# Fitting a nanobody to a LuxR-type helical surface

A phenylalanine set in a helix, with a tyrosine and another phenylalanine close by, marks this site on an HTH luxR-type domain-containing protein from Cytophagales. All structures and outcomes here are computed from models of the interface, not measured.

Target: MHTLNNLSPQEKKILQLISLGFKSKQIAEKLFISTHTVKNHKSNICIKLNFKTTAELNFYAFSNAALLQDLGGADTYLSG

Starting nanobody: QVQLQESGGGLVQAGGSLRLSCAASGRTFSIISNGWFRQAPGKEREFVAAISRSGAYTYDADSVKGRFAISRDNAKNTVYLQMNSLKPEDTAVYYCAAGVRFYRGGELYYSIYWGQGTQVTVSS

This is the structural model for those sequences.
Amino acid sequence: MHTLNNLSPQEKKILQLISLGFKSKQIAEKLFISTHTVKNHKSNICIKLNFKTTAELNFYAFSNAALLQDLGGADTYLSG
Amino acid sequence: QVQLQESGGGLVQAGGSLRLSCAASGRTFSIISNGWFRQAPGKEREFVAAISRSGAYTYDADSVKGRFAISRDNAKNTVYLQMNSLKPEDTAVYYCAAGVRFYRGGELYYSIYWGQGTQVTVSS
Repeated sequence: MHTLNNLSPQEKKILQLISLGFKSKQIAEKLFISTHTVKNHKSNICIKLNFKTTAELNFYAFSNAALLQDLGGADTYLSG
Repeated sequence: QVQLQESGGGLVQAGGSLRLSCAASGRTFSIISNGWFRQAPGKEREFVAAISRSGAYTYDADSVKGRFAISRDNAKNTVYLQMNSLKPEDTAVYYCAAGVRFYRGGELYYSIYWGQGTQVTVSS
């Protein structure tokens, strides 16, 4: 159970790229960082969001794709 | 509060097809997405496919792209995984998942609910 407020800007960007279907190597290329660094960010995101696996992270990213893709906008989206 | 029941697993020869079903019950109006995961012995549970509540958006893992198709029937609260061109490496326990989200008290809640799993065995 969780919100995006705990994530750093880089972590939010990585999560956004996951929601678009990119893998660690592709994310590393897009952000000009190592694949190792991307995997470390994914681990930190999992810790912050209380996921046990990157598979859960991927499913979260898909489930919340609209929210993640609007992270920089003035969107007043509410679920409920 | 959401219960998921998989069915349709079994033994199939390589190159064959199988269709998995996942029936949801309980507070199904809170579901925002459904997914399929799989876990082979000695490996981590891996993501296979996901579908949005409306059915308009799907996402498939690269390992199954073009071979597996996720779909849903909202009238039956049921999600399907059509598995074609099966390979021995697809052998695993397949788990249905539901992403559940609601907004309460200024906070967004998200949880994943899991089924009990159904075995798929692909023989060569």

That phenylalanine, target Phe59, initially meets binder Ser33, Phe37, Ala50, Ala97 and Ile112. Numbering is sequential along each chain rather than by an antibody scheme. Substitutions are always in the binder, and each variant is built on and compared with the incumbent, the best design so far.

## L108Y/Y110F

In CDR3, Leu108 grazes target His2, Thr3 and Leu67, while Tyr110 rests against target Phe51, Tyr60 and Ser63, hydrogen-bonding to the last. What does L108Y/Y110F do?

It is predicted to strengthen binding and becomes the incumbent. Binder Phe110 meets target Phe59, Tyr60 and Ser63, binder Phe47 gains target Asn58 and Phe59, and binder Tyr108 stays peripheral. A plain ring may suit this aromatic patch, though either substitution could be responsible.

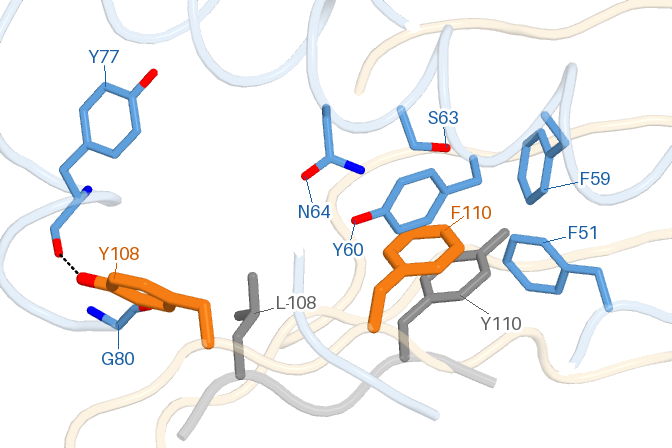
L108Y/Y110F, with old side chains gray, new ones orange, and target residues including Phe59, Tyr60 and Ser63 blue. Here and below, any dashes link polar atoms that lie close in one sampled model; the discussion ignores those that don't recur across predictions.

## I32N/I112V

Ile32 in CDR1 contacts target Ser63 and Leu67; Ile112 in CDR3 contacts target Glu56 and Phe59. How do asparagine and valine compare?

Predicted affinity is much lower. Binder Asn32 hydrogen-bonds to the target's Ser63 backbone but leaves Leu67, and the valine loses target Glu56. Both probably surrender useful nonpolar surface.

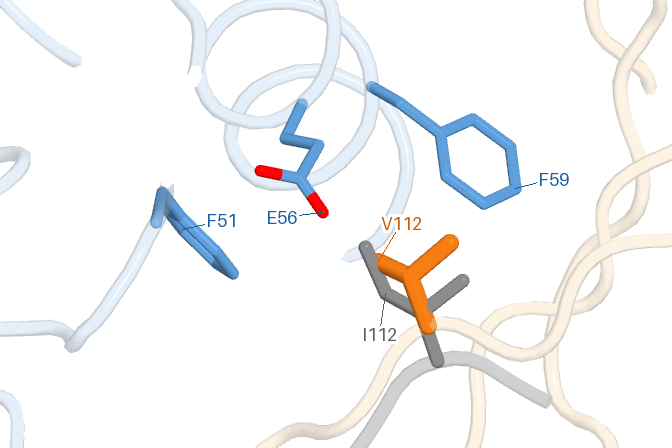
I112V beside target Phe51, Glu56 and Phe59.

## S33A/S54K

Binder Ser33 touches target Phe59 and hydrogen-bonds to target Ser63, while Ser54 in CDR2 hydrogen-bonds to target Asp70. What follows from replacing both?

Predicted affinity is essentially unchanged, so the incumbent stays. The alanine loses the hydrogen bond and touches target Phe62 and Ser63; the lysine lies along target Asp70 and bonds to its backbone. A loss and a gain may cancel.

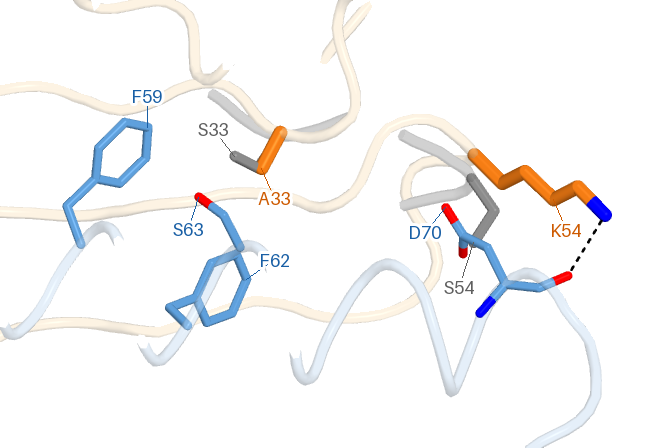
S33A/S54K with target Phe59, Phe62, Ser63 and Asp70.

## T58K/I112L

Thr58 in CDR2 skims target Phe62, and binder Ile112 lies against target Glu56 and Phe59. What happens with lysine and leucine?

The pair is computed to be strongly unfavorable. No reliable pose emerges, so contacts cannot explain why. Leucine branches differently from isoleucine and may fit poorly, but the lysine is also suspect.

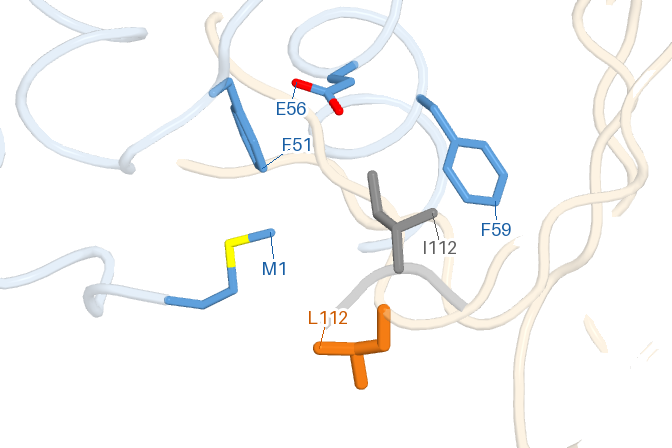
I112L laid onto the earlier design's pose, near target Phe51, Glu56 and Phe59.

## Y57S/Y109H

Tyr57 in CDR2 contacts target Phe62 and Gln69, and Tyr109 in CDR3 contacts target Thr3. How do smaller side chains fare?

This variant is a better predicted binder and takes over as incumbent. The serine keeps target Phe62, while the histidine merely brushes target Met1. These reduced contacts do not explain the gain.

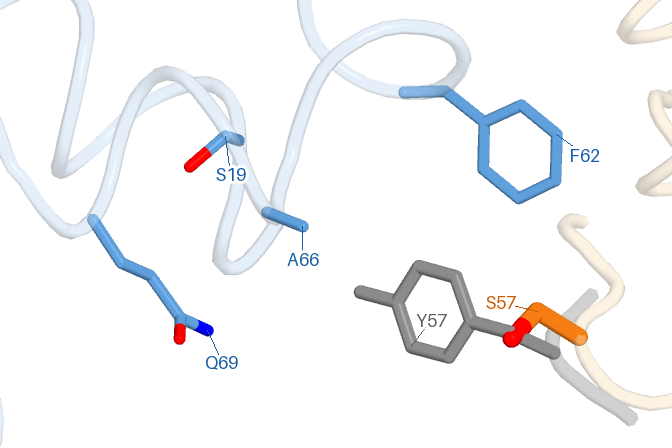
Y57S near target Phe62, Ala66 and Gln69.

## S57R/F110Y

Binder Ser57 touches target Phe62, and binder Phe110 touches target Phe59, Tyr60 and Ser63. What if arginine arrives and tyrosine returns?

The predicted effect is neutral, and neither is kept. The arginine hydrogen-bonds to target Phe62's backbone; the tyrosine regains its bond to target Ser63 and trades target Phe59 for Phe51. Either ring seems acceptable at binder position 110.

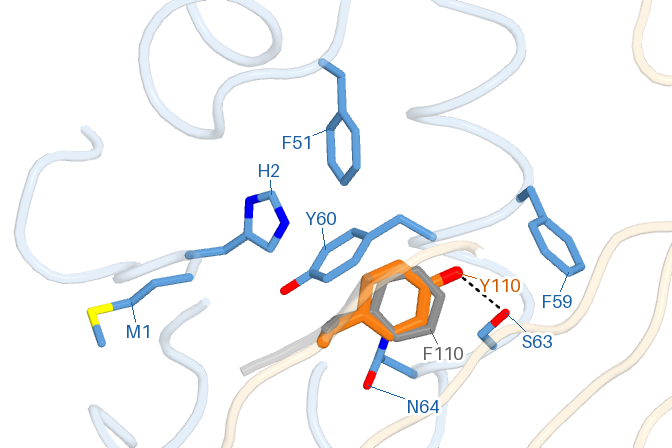
F110Y among target Phe51, Phe59, Tyr60 and Ser63.

## N34I/I112E

Asn34 in CDR1 only grazes target Phe59, whereas binder Ile112 presses against target Glu56 and Phe59. What comes of making the first nonpolar and the second acidic?

The combination is predicted to weaken binding. Binder Ile34 remains marginal, and binder Glu112 keeps target Phe59 but sits near target Glu56. Charge repulsion plausibly outweighs a new hydrogen bond between binder Glu107 and target Asn5.

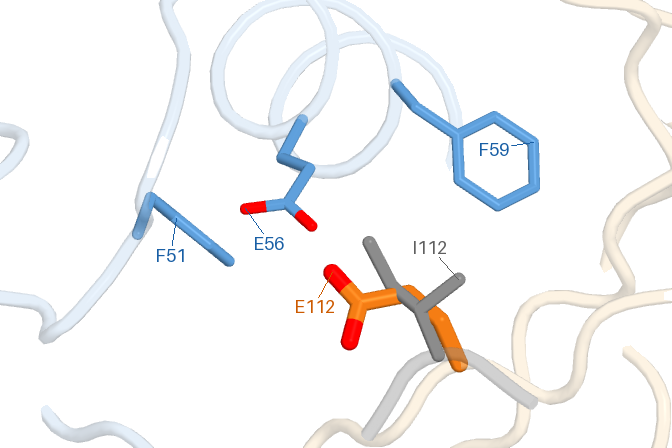
I112E beside target Phe51, Glu56 and Phe59.

## G35N/F110L

Gly35 in CDR1 lightly touches target Phe59, and binder Phe110 spans target Phe59, Tyr60 and Ser63. How do asparagine and leucine serve?

The variant is a far poorer predicted binder, with no dependable pose. Crowding at binder position 35, loss of the ring, or both could be the cause.

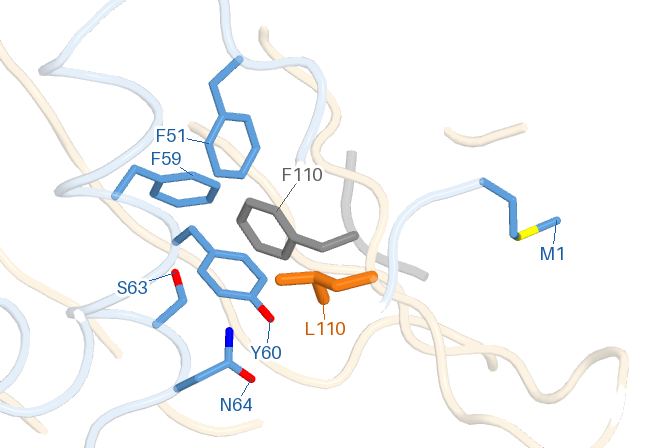
F110L with target Phe51, Phe59, Tyr60 and Ser63.

## S33Q/S57G

Binder Ser33 meets target Phe59 and Ser63, and binder Ser57 meets target Phe62. What if one side chain grows and the other disappears?

The predicted effect is strongly negative. The glutamine hydrogen-bonds to target Ser63, but the glycine has no stable contact. The nanobody shifts, its Phe47 leaving target Ala55, Asn58 and Phe59 for Phe62. Glutamine may be too long for the original fit.

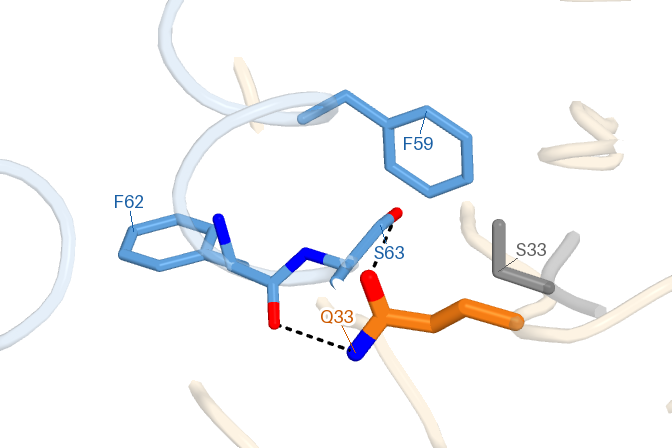
S33Q beside target Phe59, Phe62 and Ser63.

## S33G/S52D

Binder Ser33 hydrogen-bonds to target Ser63, while Ser52 in CDR2 skims target Phe62. Where do glycine and aspartate leave the design?

Predicted affinity is lower. The glycine only brushes target Phe59 and Ser63, the aspartate finds no lasting partner, and binder Phe47 loses target Asn58. Removing the packing and hydrogen bond of binder Ser33 probably contributes.

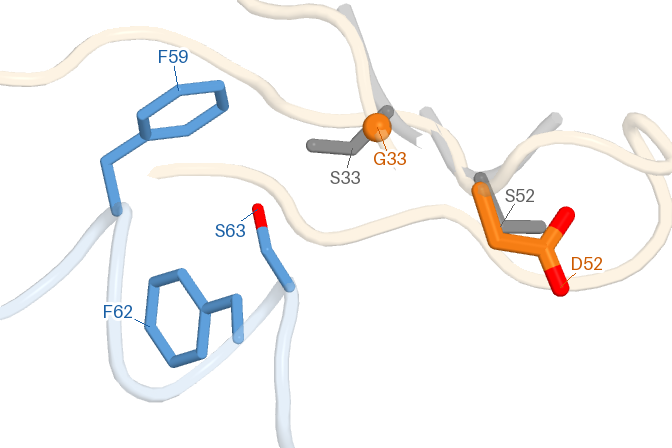
S33G/S52D with target Phe59, Phe62 and Ser63.

## G99A/I112V

Gly99 in CDR3 grazes target Phe59, and binder Ile112 contacts target Glu56 and Phe59. What results from adding a carbon to one and removing one from the other?

The exchange is computed to be unfavorable. Both new residues touch target Phe59, but binder Ser33 and Phe110 lose it, the valine loses target Glu56, and binder Arg101 no longer bonds to target Asn64. Despite gains elsewhere, the added methyl may displace better contacts.

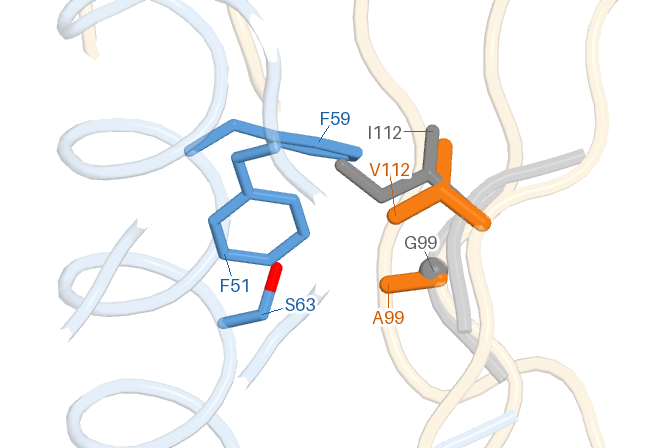
G99A/I112V near target Phe51, Phe59 and Ser63, with the old binder laid onto the new pose.

## S33A/Y59F

Binder Ser33 bonds to target Ser63, and Tyr59 in CDR2 leans on target Phe62. What does deleting both hydroxyls do?

It is predicted to weaken binding. The alanine adds target Phe62 and the phenylalanine adds target Gly21, but the hydrogen bond vanishes and binder Phe47 loses target Asn58. The missing bond may matter, if S54K compensated for it earlier.

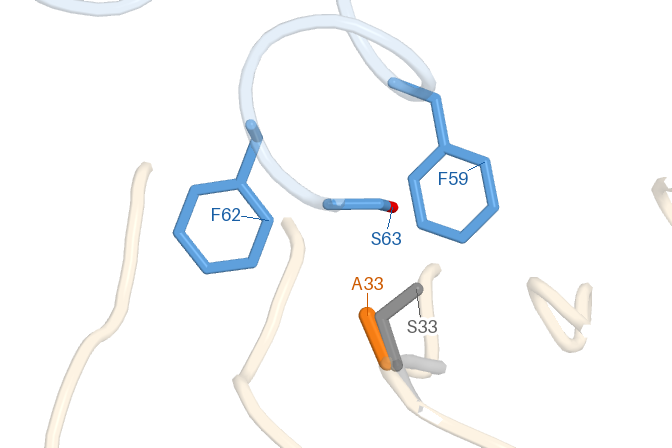
S33A beside target Phe59, Phe62 and Ser63.

## S33N/F110I

Binder Ser33 and Phe110 both touch target Phe59 and Ser63, and the ring also reaches target Tyr60. How do asparagine and isoleucine compare?

They make a much poorer predicted binder. The asparagine bonds to target Phe59's backbone, but the isoleucine retains only target Tyr60. The pose moves, costing binder Ile32 and Phe47 contacts. A branched chain probably cannot cover the patch as a ring does.

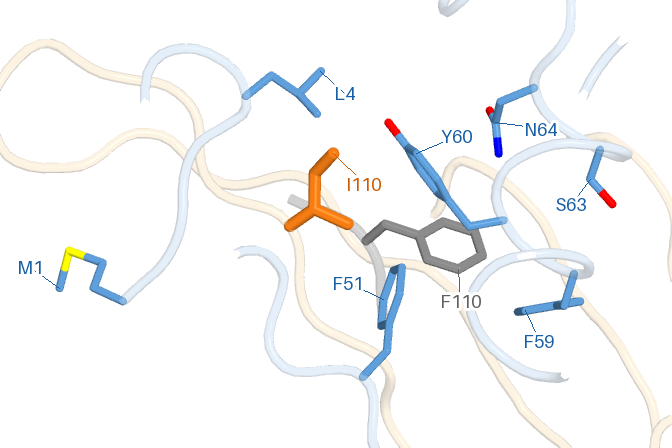
F110I among target Phe51, Phe59, Tyr60 and Ser63.

## G35L/T58I

Binder Gly35 and Thr58 make glancing contact with target Phe59 and Phe62, respectively. What does hydrophobic bulk do here?

Predicted affinity is far lower, and the nanobody cannot be placed reliably. Glycine may leave necessary room for target Phe59, although T58I could also contribute.

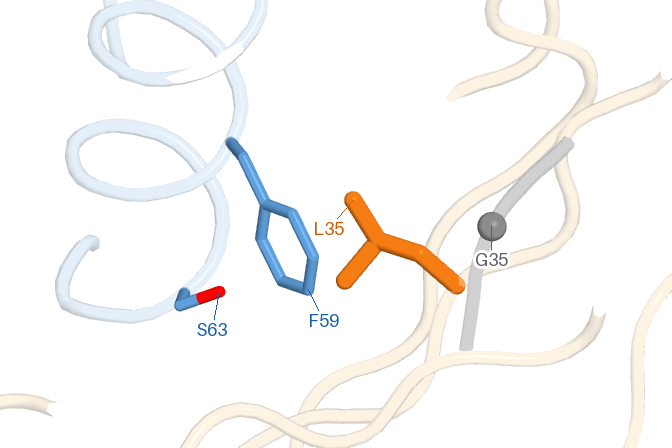
G35L near target Phe59 and Ser63.

## A50Y/Y59L

Ala50 in CDR2 sits against target Phe59 and Phe62, and binder Tyr59 shares the latter. What if the first gains a ring and the second loses one?

The predicted effect is negative. The new tyrosine adds target Ser63 and bonds to the backbone of target Phe62, which the leucine still touches. However, the pose shifts: binder Ser33 loses packing with target Ser63, and binder Phe47 with target Asn58 and Phe59. The ring may act as a wedge.

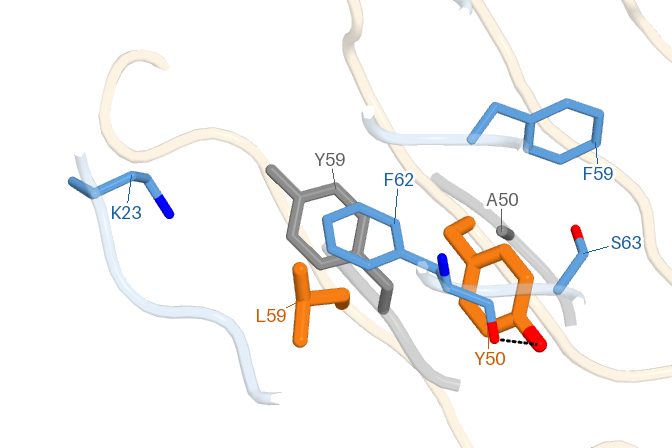
A50Y/Y59L with target Lys23, Phe59, Phe62 and Ser63.

## A50Y/G99T

Binder Ala50 contacts target Phe59 and Phe62, while binder Gly99 just reaches the former. What happens when both grow?

This is computed to be highly unfavorable. There is no trustworthy pose to inspect, but crowding around target Phe59 would fit the earlier enlargements at these positions.

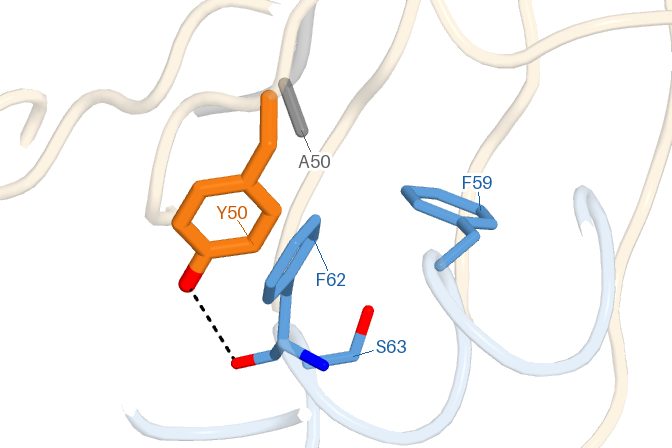
A50Y beside target Phe59, Phe62 and Ser63.

## F29S/S52E

Phe29 in CDR1 has no persistent target contact, and binder Ser52 skims target Phe62. What do serine and glutamate bring?

Predicted affinity is higher, making this variant the incumbent. Binder Ser29 still lacks a steady partner, and binder Glu52 only grazes target Phe62, so the contacts leave the improvement unexplained.

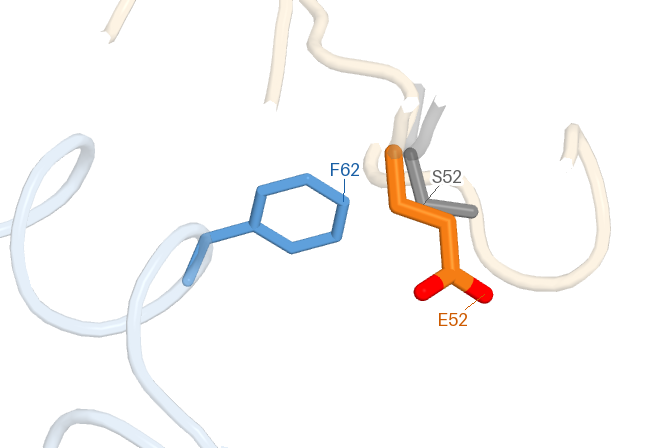
S52E near target Phe62.

## E107F/F110S

In CDR3, Glu107 touches target Thr3, and Phe110 now covers target Phe51, Phe59, Tyr60 and Ser63. What follows from relocating the ring along the loop?

The move is predicted to weaken binding greatly. Binder Phe107 reaches target Asp75 and Tyr77, and binder Ser110 hydrogen-bonds to target Asn64 and, backbone to backbone, Tyr77 and Ser79. These apparently cannot replace the aromatic packing, and binder Phe47 also loses target Ala55, Asn58 and Phe59.

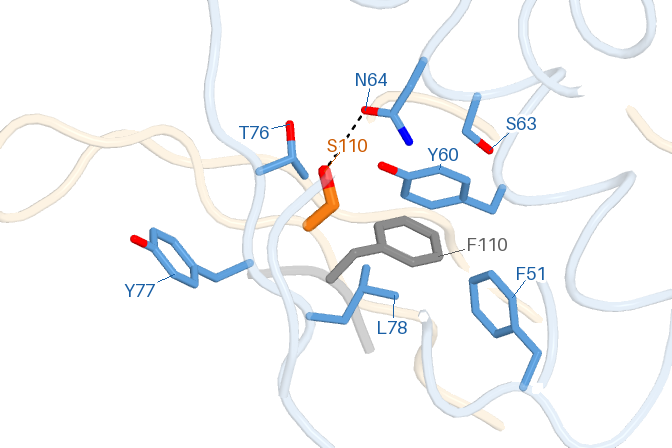
F110S with target Phe51, Tyr60, Asn64 and Tyr77.

## F29S/S52E/Y57S/L108Y/Y109H/Y110F

The best design carries these substitutions and is a far better predicted binder than the start, with a confidently modelled interface.

Final nanobody: QVQLQESGGGLVQAGGSLRLSCAASGRTSSIISNGWFRQAPGKEREFVAAIERSGASTYDADSVKGRFAISRDNAKNTVYLQMNSLKPEDTAVYYCAAGVRFYRGGEYHFSIYWGQGTQVTVSS

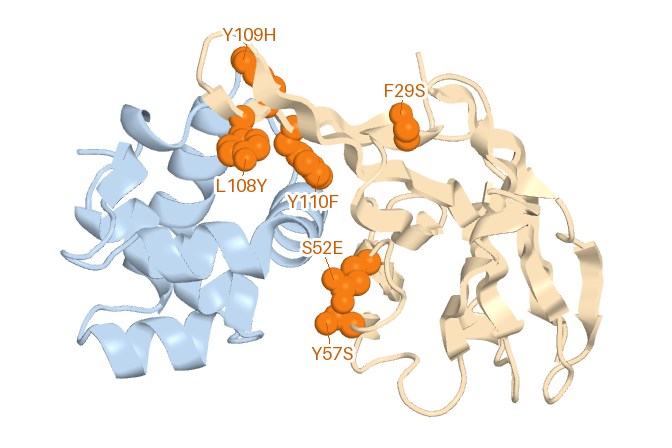
The final complex, with the target pale blue, the binder pale orange and side chains that differ from the start as orange spheres.

## What this target wants from a binder

The predictions favor close nonpolar packing around target Phe59 and its neighbors. In the binder, that means an aromatic ring at 110, isoleucine at 112, and framework Phe37, Phe47 and Trp114 against the target's Ala55–Phe59 stretch. They also favor binder Ser33 bonded to target Ser63, with small residues at binder positions 35, 50 and 99. Binder position 57, beside target Phe62, accepts varied side chains.

The models argue against adding bulk around target Phe59, placing negative charge beside target Glu56, and trading central packing for new hydrogen bonds. Because every variant pairs substitutions, each of these preferences remains an inference.